Computed effects of sequential mutations in a nanobody against a LysR-type HTH domain protein from Bacilli

Target, HTH lysR-type domain-containing protein (Bacilli), sequence: MSLSKLEYFVSVAELSSFTQAAKRHYISQTAISQQIASLEKELSIKLFDRTVNPIKLTEAGAVFYKDVQAMLSQYQNAIKKRSISIKIKIAS
Starting binder, a nanobody (VHH), sequence: EVQLLESGGGLVQPGGSLRLSCAASGRPFSDYIMAWFRQAPGKERELVSEITVIGKAYYADSVKGRFTISRDNSKNTLYLQMNSLKPEDTAVYYCNAKLVEYGGYPDYWGQGTLVTVSS

Computed backbone of the complex, before any changes:
Amino acid sequence: MSLSKLEYFVSVAELSSFTQAAKRHYISQTAISQQIASLEKELSIKLFDRTVNPIKLTEAGAVFYKDVQAMLSQYQNAIKKRSISIKIKIAS
Amino acid sequence: EVQLLESGGGLVQPGGSLRLSCAASGRPFSDYIMAWFRQAPGKERELVSEITVIGKAYYADSVKGRFTISRDNSKNTLYLQMNSLKPEDTAVYYCNAKLVEYGGYPDYWGQGTLVTVSS
Repeated sequence: MSLSKLEYFVSVAELSSFTQAAKRHYISQTAISQQIASLEKELSIKLFDRTVNPIKLTEAGAVFYKDVQAMLSQYQNAIKKRSISIKIKIAS
Repeated sequence: EVQLLESGGGLVQPGGSLRLSCAASGRPFSDYIMAWFRQAPGKERELVSEITVIGKAYYADSVKGRFTISRDNSKNTLYLQMNSLKPEDTAVYYCNAKLVEYGGYPDYWGQGTLVTVSS
């Protein structure tokens, strides 16, 4: 499970599009589709309904989206605190 | 049901700055992914910038480094600070709100505010 896979998942959910999420992250549509498929395999659940256009989250996908957003927020806060501490030590 | 009202558009010289605002009313603002879109005459509407519920910002390549999106959830207001404006930035700017939930919800759109960049 990589942080990048979670960020890709969030972007696909927000944009309802593998292509637009790939554009957001400067990777190919094929690469982001493979990363999402890998994530679904790791979790043993389907996160997206690919049978509709635009694509939609499954019910399990919507639950996971909420949890991933919370996790990413905590991770970003942790990195932010560490980066501030490093900058203060360097500047002093 | 969210209502969006943009303001802050106007006429500005190349190199100038403007700050757009989008006031939201209705449901809690903090649940929405907020965005600015723009549409130049004869062009399709394009995404300019987006800010997620956790405050992560994304920018179109054409505006990166010049525009800054921000949100103030306590005031239910979305902002776009536009610096180093170019004639190519001339467009009607639209506020957009999107909710990500199971079952889907429609996007909400403001009526737009005109930005003209001309010498």

All structures and binding effects described here were computed from structural models; none was measured. Residues were numbered sequentially along each chain.

The modelled site lay mostly on target helices, with E7, V10, A13, E14, L15 and R24 on one stretch and E59, A62, Y65, Q69, L72, S73 and Q76 on another. Loop residues S16, K56, L57 and T58 completed it. The surface was mixed: acidic at E7, E14 and E59, basic at R24 and K56, and partly apolar.

In the starting binder, I33 in CDR1 packed against target E14. In CDR2, E50 formed a salt bridge with R24 but also lay near the like-charged E14, K56 formed a salt bridge with E7, V53 packed on Q69, I54 on L72 and S73, and Y58 on R24. In CDR3, K98 hydrogen-bonded to the backbone of E14, V100 packed on E14 and Y65, and Y102 packed on T58 and E59. Framework residues D61 and K64 hydrogen-bonded to target Y26. This binder was the first baseline; each variant was compared with the best design so far.

The first variant carried Y58E, in CDR2. Once it was introduced, the interaction between binder and target was predicted to weaken. Y58 had packed on target R24, whereas the position of E58 could not be modelled reliably. The acid offers a charge opposite to R24 but lacks the tyrosine ring, whose loss probably mattered. The baseline was unchanged.

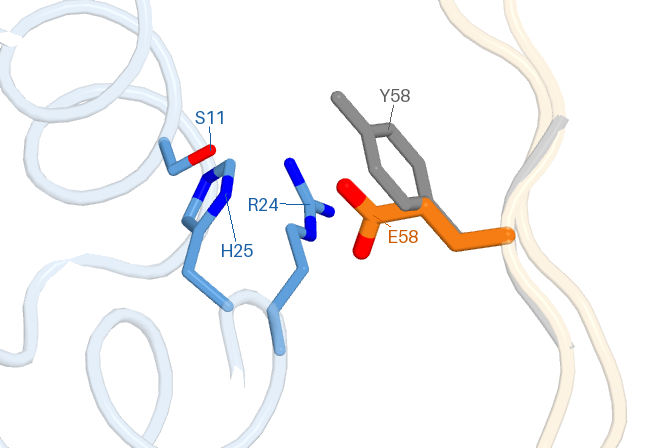
Close-up of Y58E near target residues S11, R24 and H25, with the old side chain in gray, the new one in orange and the target's residues in blue. These views use one predicted model apiece and draw its polar contacts as dashes; the text counts only contacts that most of the models share.

The next variant carried V100A, in CDR3. It was predicted to come out behind the baseline, which was kept. V100 had packed on target E14 and Y65; no dependable contact could be assigned to A100. Alanine is smaller, so a likely reason is lost apolar contact.

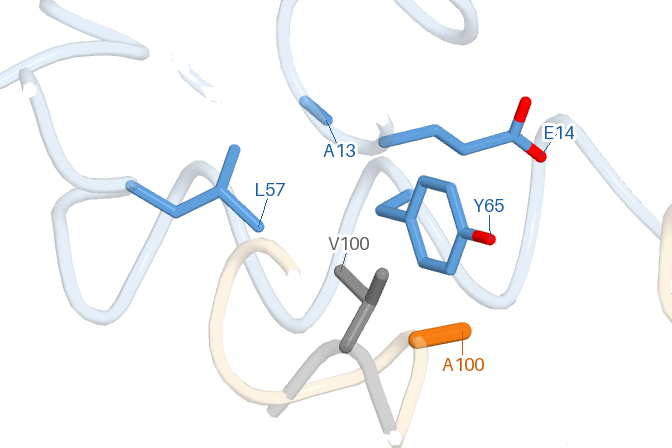
Close-up of V100A near target residues A13, E14, L57 and Y65.

K56S/Y58L then changed two CDR2 positions together. Predicted affinity, with the baseline as reference, decreased, and the design was not carried forward. K56 had formed a salt bridge with target E7, and Y58 had packed on R24. Neither replacement was placed with confidence. Serine cannot supply the lysine's charge and leucine has no aromatic ring, but the pair does not show which change was responsible.

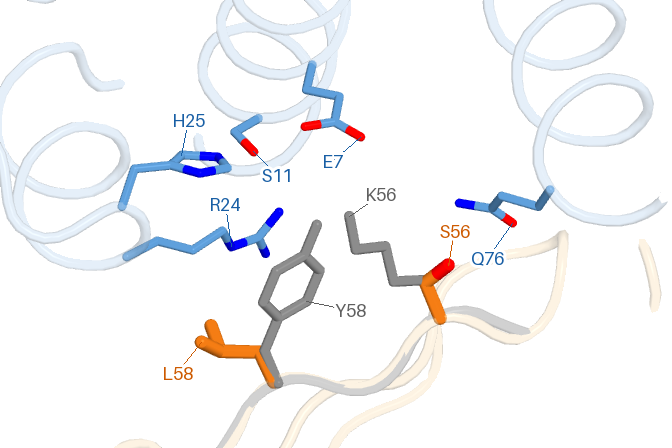
Close-up of K56S/Y58L near target residues E7, S11, R24, H25 and Q76.

Y58D placed a shorter acid at the same CDR2 position. Predicted affinity for the target was reduced, and the baseline stood. The tyrosine's packing on R24 was not replaced by any contact that could be modelled reliably. As with glutamate, the opposite charge apparently did not make up for the lost ring.

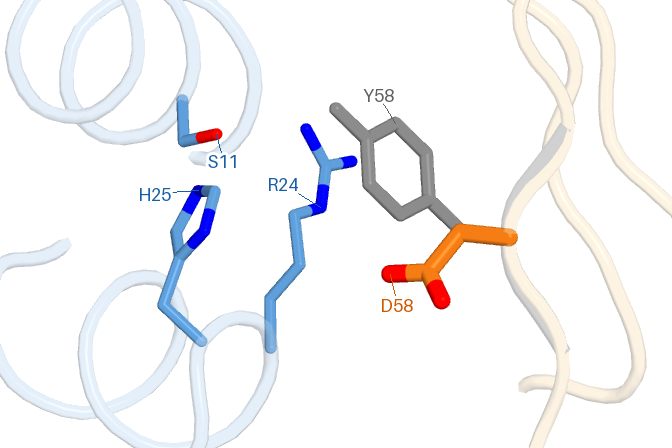
Close-up of Y58D near target residues S11, R24 and H25.

Y58W/Y102V combined a CDR2 mutation with one in CDR3. The interaction was predicted to weaken, so the baseline remained in place. Y58 had packed on target R24 and Y102 on T58 and E59; the new contacts of both residues were uncertain. Tryptophan keeps an aromatic ring while valine removes one, so the loss at Y102 may have contributed, although the two effects were not separated.

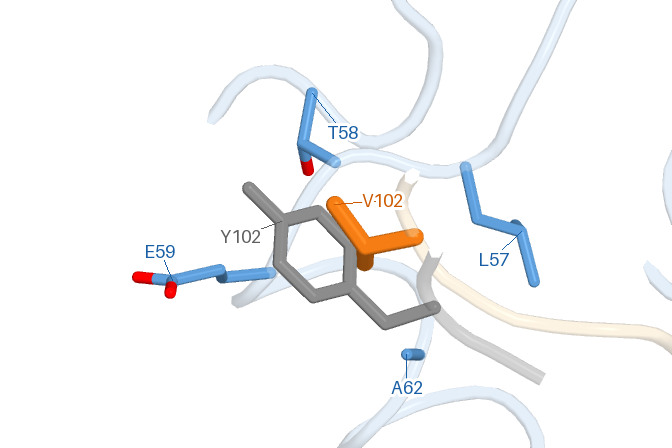
Close-up of Y102V near target residues L57, T58, E59 and A62.

V53R/Y105N again paired CDR2 with CDR3. This variant was predicted to come out ahead of the baseline and became the new one. V53 had packed on target Q69; R53 made only marginal contact with Q69 and Y65. Y105 had made no steady target contact, whereas N105 hydrogen-bonded to the backbone of A13 and to S16. V100 also gained packing on A13. The new polar contacts of asparagine plausibly helped, but the contribution of each mutation remains unresolved.

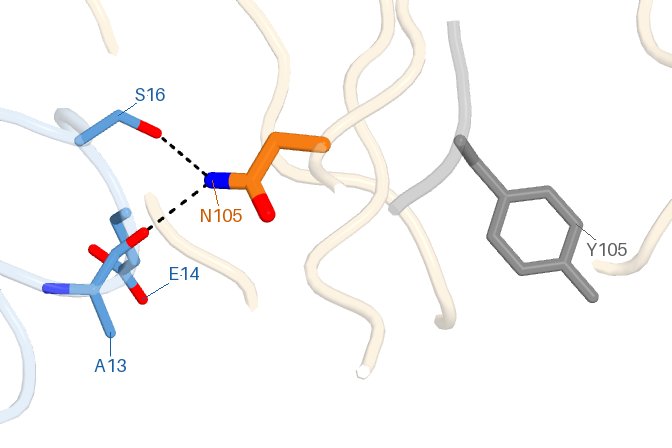
Close-up of Y105N near target residues A13, E14 and S16, with the old binder laid onto the new pose.

Y102G/G104E changed two CDR3 positions in the new baseline. Predicted affinity fell sharply, and the variant was set aside. Y102 had packed on target T58 and E59, while G104 had only skimmed K56. Neither new residue had a reliable modelled contact. Glycine has no side chain with which to replace the tyrosine's packing, a likely part of the loss, but the share due to G104E is unknown.

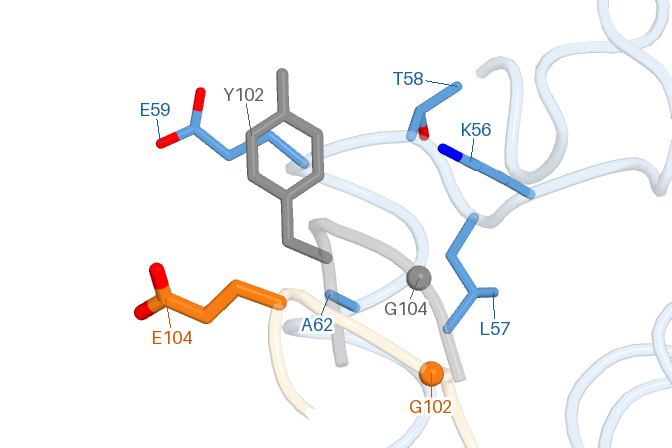
Close-up of Y102G/G104E near target residues K56, L57, T58, E59 and A62.

I33V, in CDR1, was a conservative mutation. Predicted affinity was essentially unchanged, and the existing baseline was retained. Both isoleucine and valine packed on target E14. Their similar size and apolar character probably explain the near equivalence.

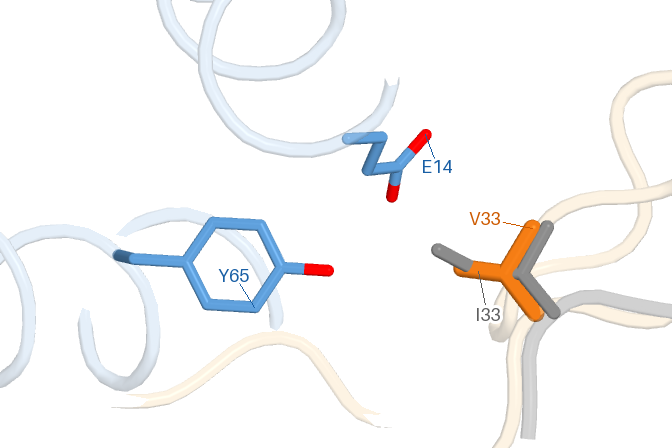
Close-up of I33V near target residues E14 and Y65.

K56T tested the CDR2 lysine position alone. It was predicted to fall behind the baseline, which was kept. K56 had formed a salt bridge with target E7, while T56 made no steady contact. Threonine is uncharged, so loss of the charge pairing is the likely reason.

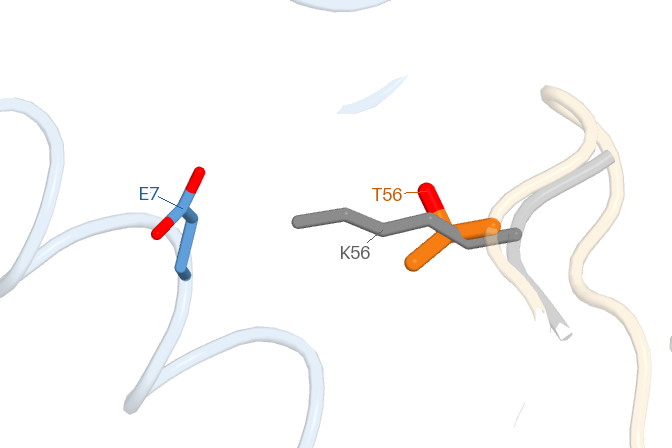
Close-up of K56T near target residue E7.

Y102R replaced the CDR3 tyrosine with a basic residue. Predicted affinity decreased relative to the baseline, which did not change. Y102 had packed on both T58 and E59 of the target; R102 still packed on E59 but lost T58. N105 gained a hydrogen bond to the backbone of E14, which evidently did not compensate in the prediction. Arginine's positive charge suits an acidic neighbor in principle, but the missing aromatic surface may have cost more.

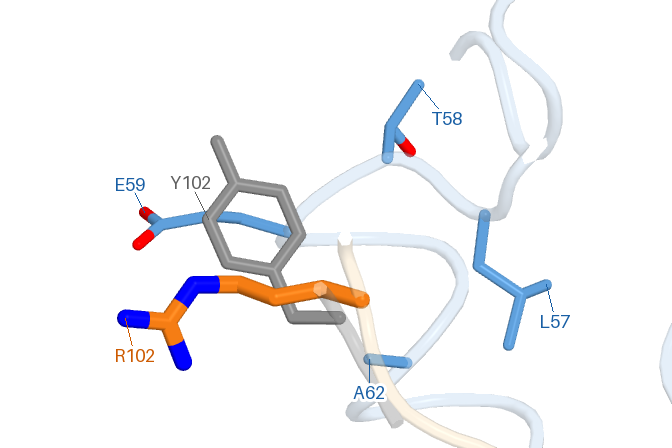
Close-up of Y102R near target residues L57, T58, E59 and A62.

Y58E was tried again, now with R53 and N105 present. The interaction was predicted to weaken greatly, and the baseline was retained. Tyrosine's packing on target R24 again gave way to a glutamate without a dependable modelled contact. The altered surroundings had not made the acid an adequate substitute for the aromatic residue.

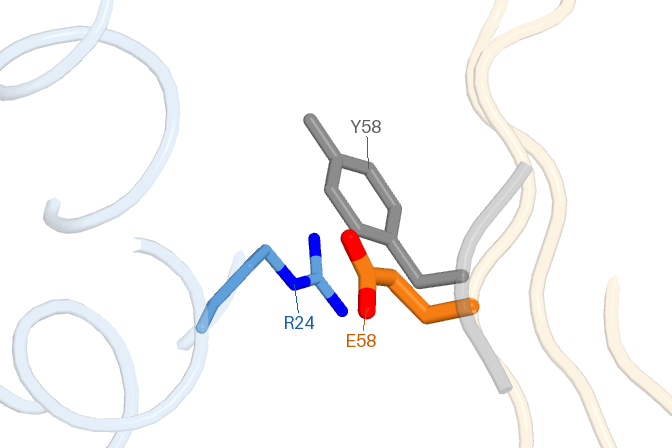
Close-up of Y58E near target residue R24, in the design carrying R53 and N105.

Y102N placed a small polar residue at the CDR3 tyrosine position. It was predicted to come out far behind the baseline and was not adopted. The packing of Y102 on target T58 and E59 was lost, with no reliable contact for N102. Asparagine is smaller and not aromatic, which probably left this area poorly covered.

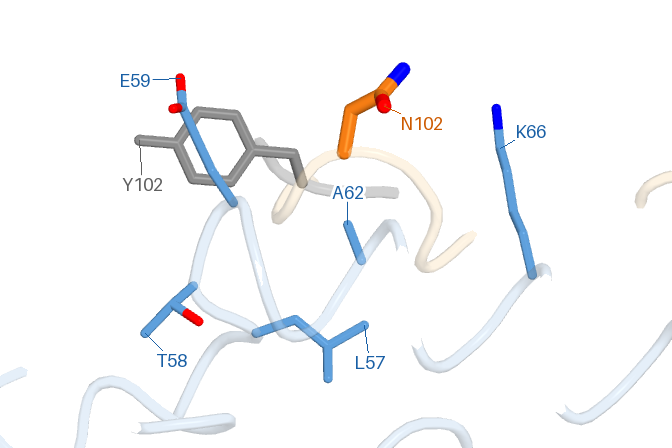
Close-up of Y102N near target residues L57, T58, E59, A62 and K66.

P106K, near the end of CDR3, followed. Predicted affinity improved, and the variant became the new baseline. Neither P106 nor K106 made a steady target contact. The neighboring N105 gained a hydrogen bond to the backbone of target E14, which may have contributed, but the contacts do not fully explain the gain.

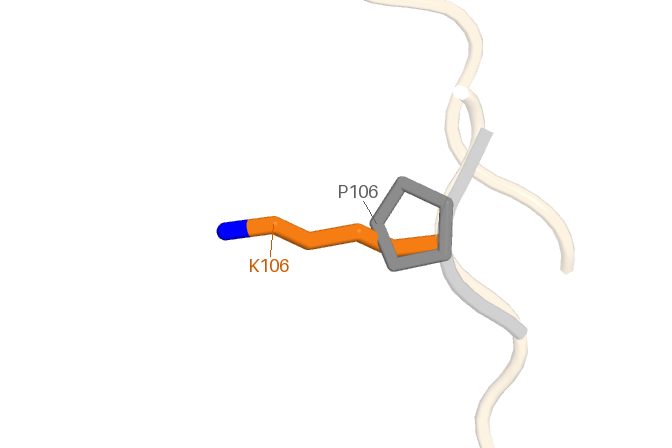
Close-up of P106K, with no target residue close enough to be drawn.

I54W enlarged a CDR2 side chain in this baseline. The interaction was predicted to weaken greatly, so the variant was dropped. I54 had packed on target L72, S73 and Q76. W54 kept all three contacts and added a hydrogen bond to Q69, while D61 hydrogen-bonded to Y26. These contacts do not explain the loss; tryptophan's bulk may have fitted poorly.

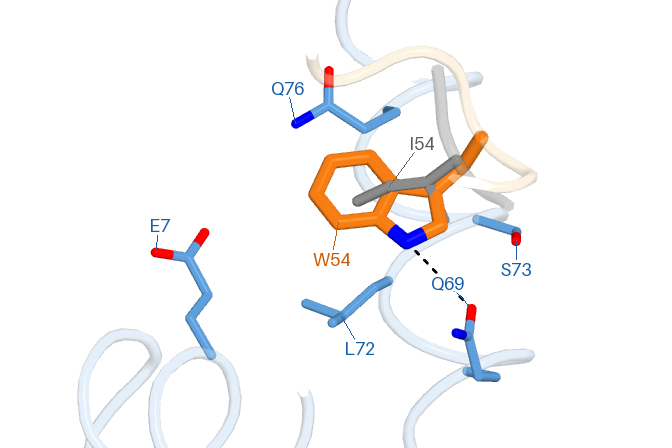
Close-up of I54W near target residues E7, Q69, L72, S73 and Q76.

I33N/E50W combined CDR1 and CDR2 mutations. It was predicted to rank far behind the baseline, which stayed in place. I33 had packed on target E14, and E50 had formed a salt bridge with R24; neither new residue was placed confidently. Tryptophan cannot replace glutamate's negative charge, so losing that pairing is a plausible cause, although the polar N33 may also have contributed.

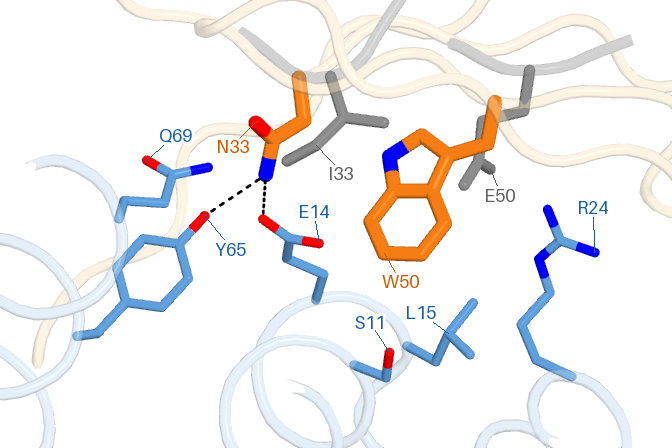
Close-up of I33N/E50W near target residues S11, E14, L15, R24, Y65 and Q69.

Y58E was examined once more, now with K106 also present. Predicted affinity again decreased greatly, and the baseline was kept. This time E58 was modelled packing on target R24, as Y58 had, but I54 lost its packing on Q76. Contact with R24 was therefore not sufficient, and the missing aromatic ring remains a plausible reason.

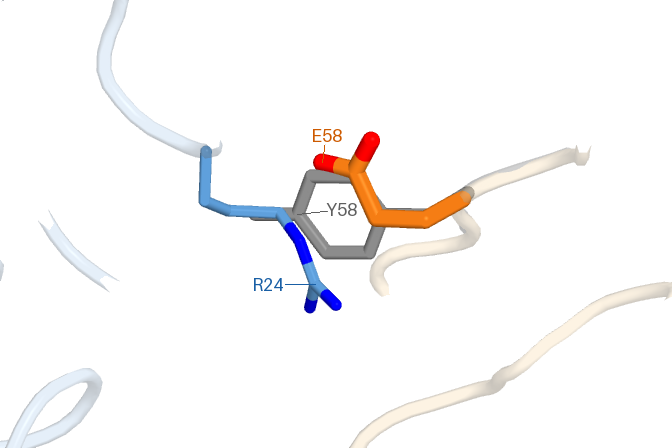
Close-up of Y58E near target residue R24, in the design also carrying K106.

I54R put a long, basic side chain at the CDR2 position. Predicted affinity for the target improved, and the variant became the new baseline. I54 had packed on target L72, S73 and Q76. R54 retained packing on L72 and S73, formed a salt bridge with E7 and hydrogen-bonded to Q69, while its backbone hydrogen-bonded to Q76. The added charge pairing with E7 is a likely contributor.

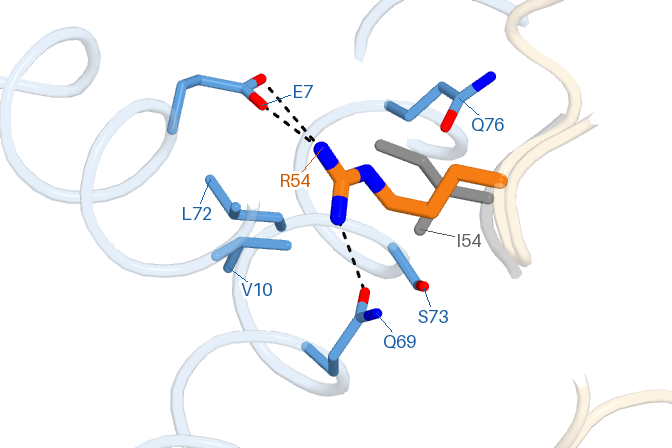
Close-up of I54R near target residues E7, V10, Q69, L72, S73 and Q76.

The overall best design carried V53R, I54R, Y105N and P106K, and its predicted affinity was far better than that of the starting binder.

Final binder sequence: EVQLLESGGGLVQPGGSLRLSCAASGRPFSDYIMAWFRQAPGKERELVSEITRRGKAYYADSVKGRFTISRDNSKNTLYLQMNSLKPEDTAVYYCNAKLVEYGGNKDYWGQGTLVTVSS

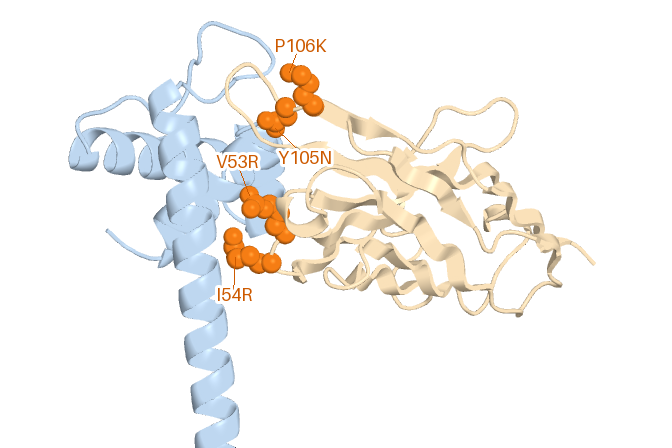
The whole final complex, with the target in pale blue, the binder in pale orange and the side chains that differ from the start as orange spheres.

For this target, the predictions favored a binder that combined aromatic packing, matched charges and a few polar contacts. Y58 and Y102 were best left as tyrosine: acids at 58 lost each time, and valine, glycine, arginine and asparagine at 102 all accompanied losses, though valine and glycine were tested only in pairs. Tryptophan at 58 was never tested alone.

Target E7 favored a basic partner. K56 served first, and its replacement by threonine was unfavorable; in the final model, R54 held E7 instead. Position 54 favored arginine over isoleucine, but not tryptophan, despite the latter's extra hydrogen bond. E50 paired with R24 and is best kept acidic, with the caution that its only replacement was coupled to I33N. At 33, a compact apolar residue was suitable, with isoleucine and valine nearly equivalent.

V100 favored valine over the smaller alanine. N105 reached A13 and S16 in the final model, but its benefit was not separated from that of R53. K106 was favored without touching the target. The predictions advise against trimming the tyrosines, removing charge partners or judging a mutation by its number of contacts alone.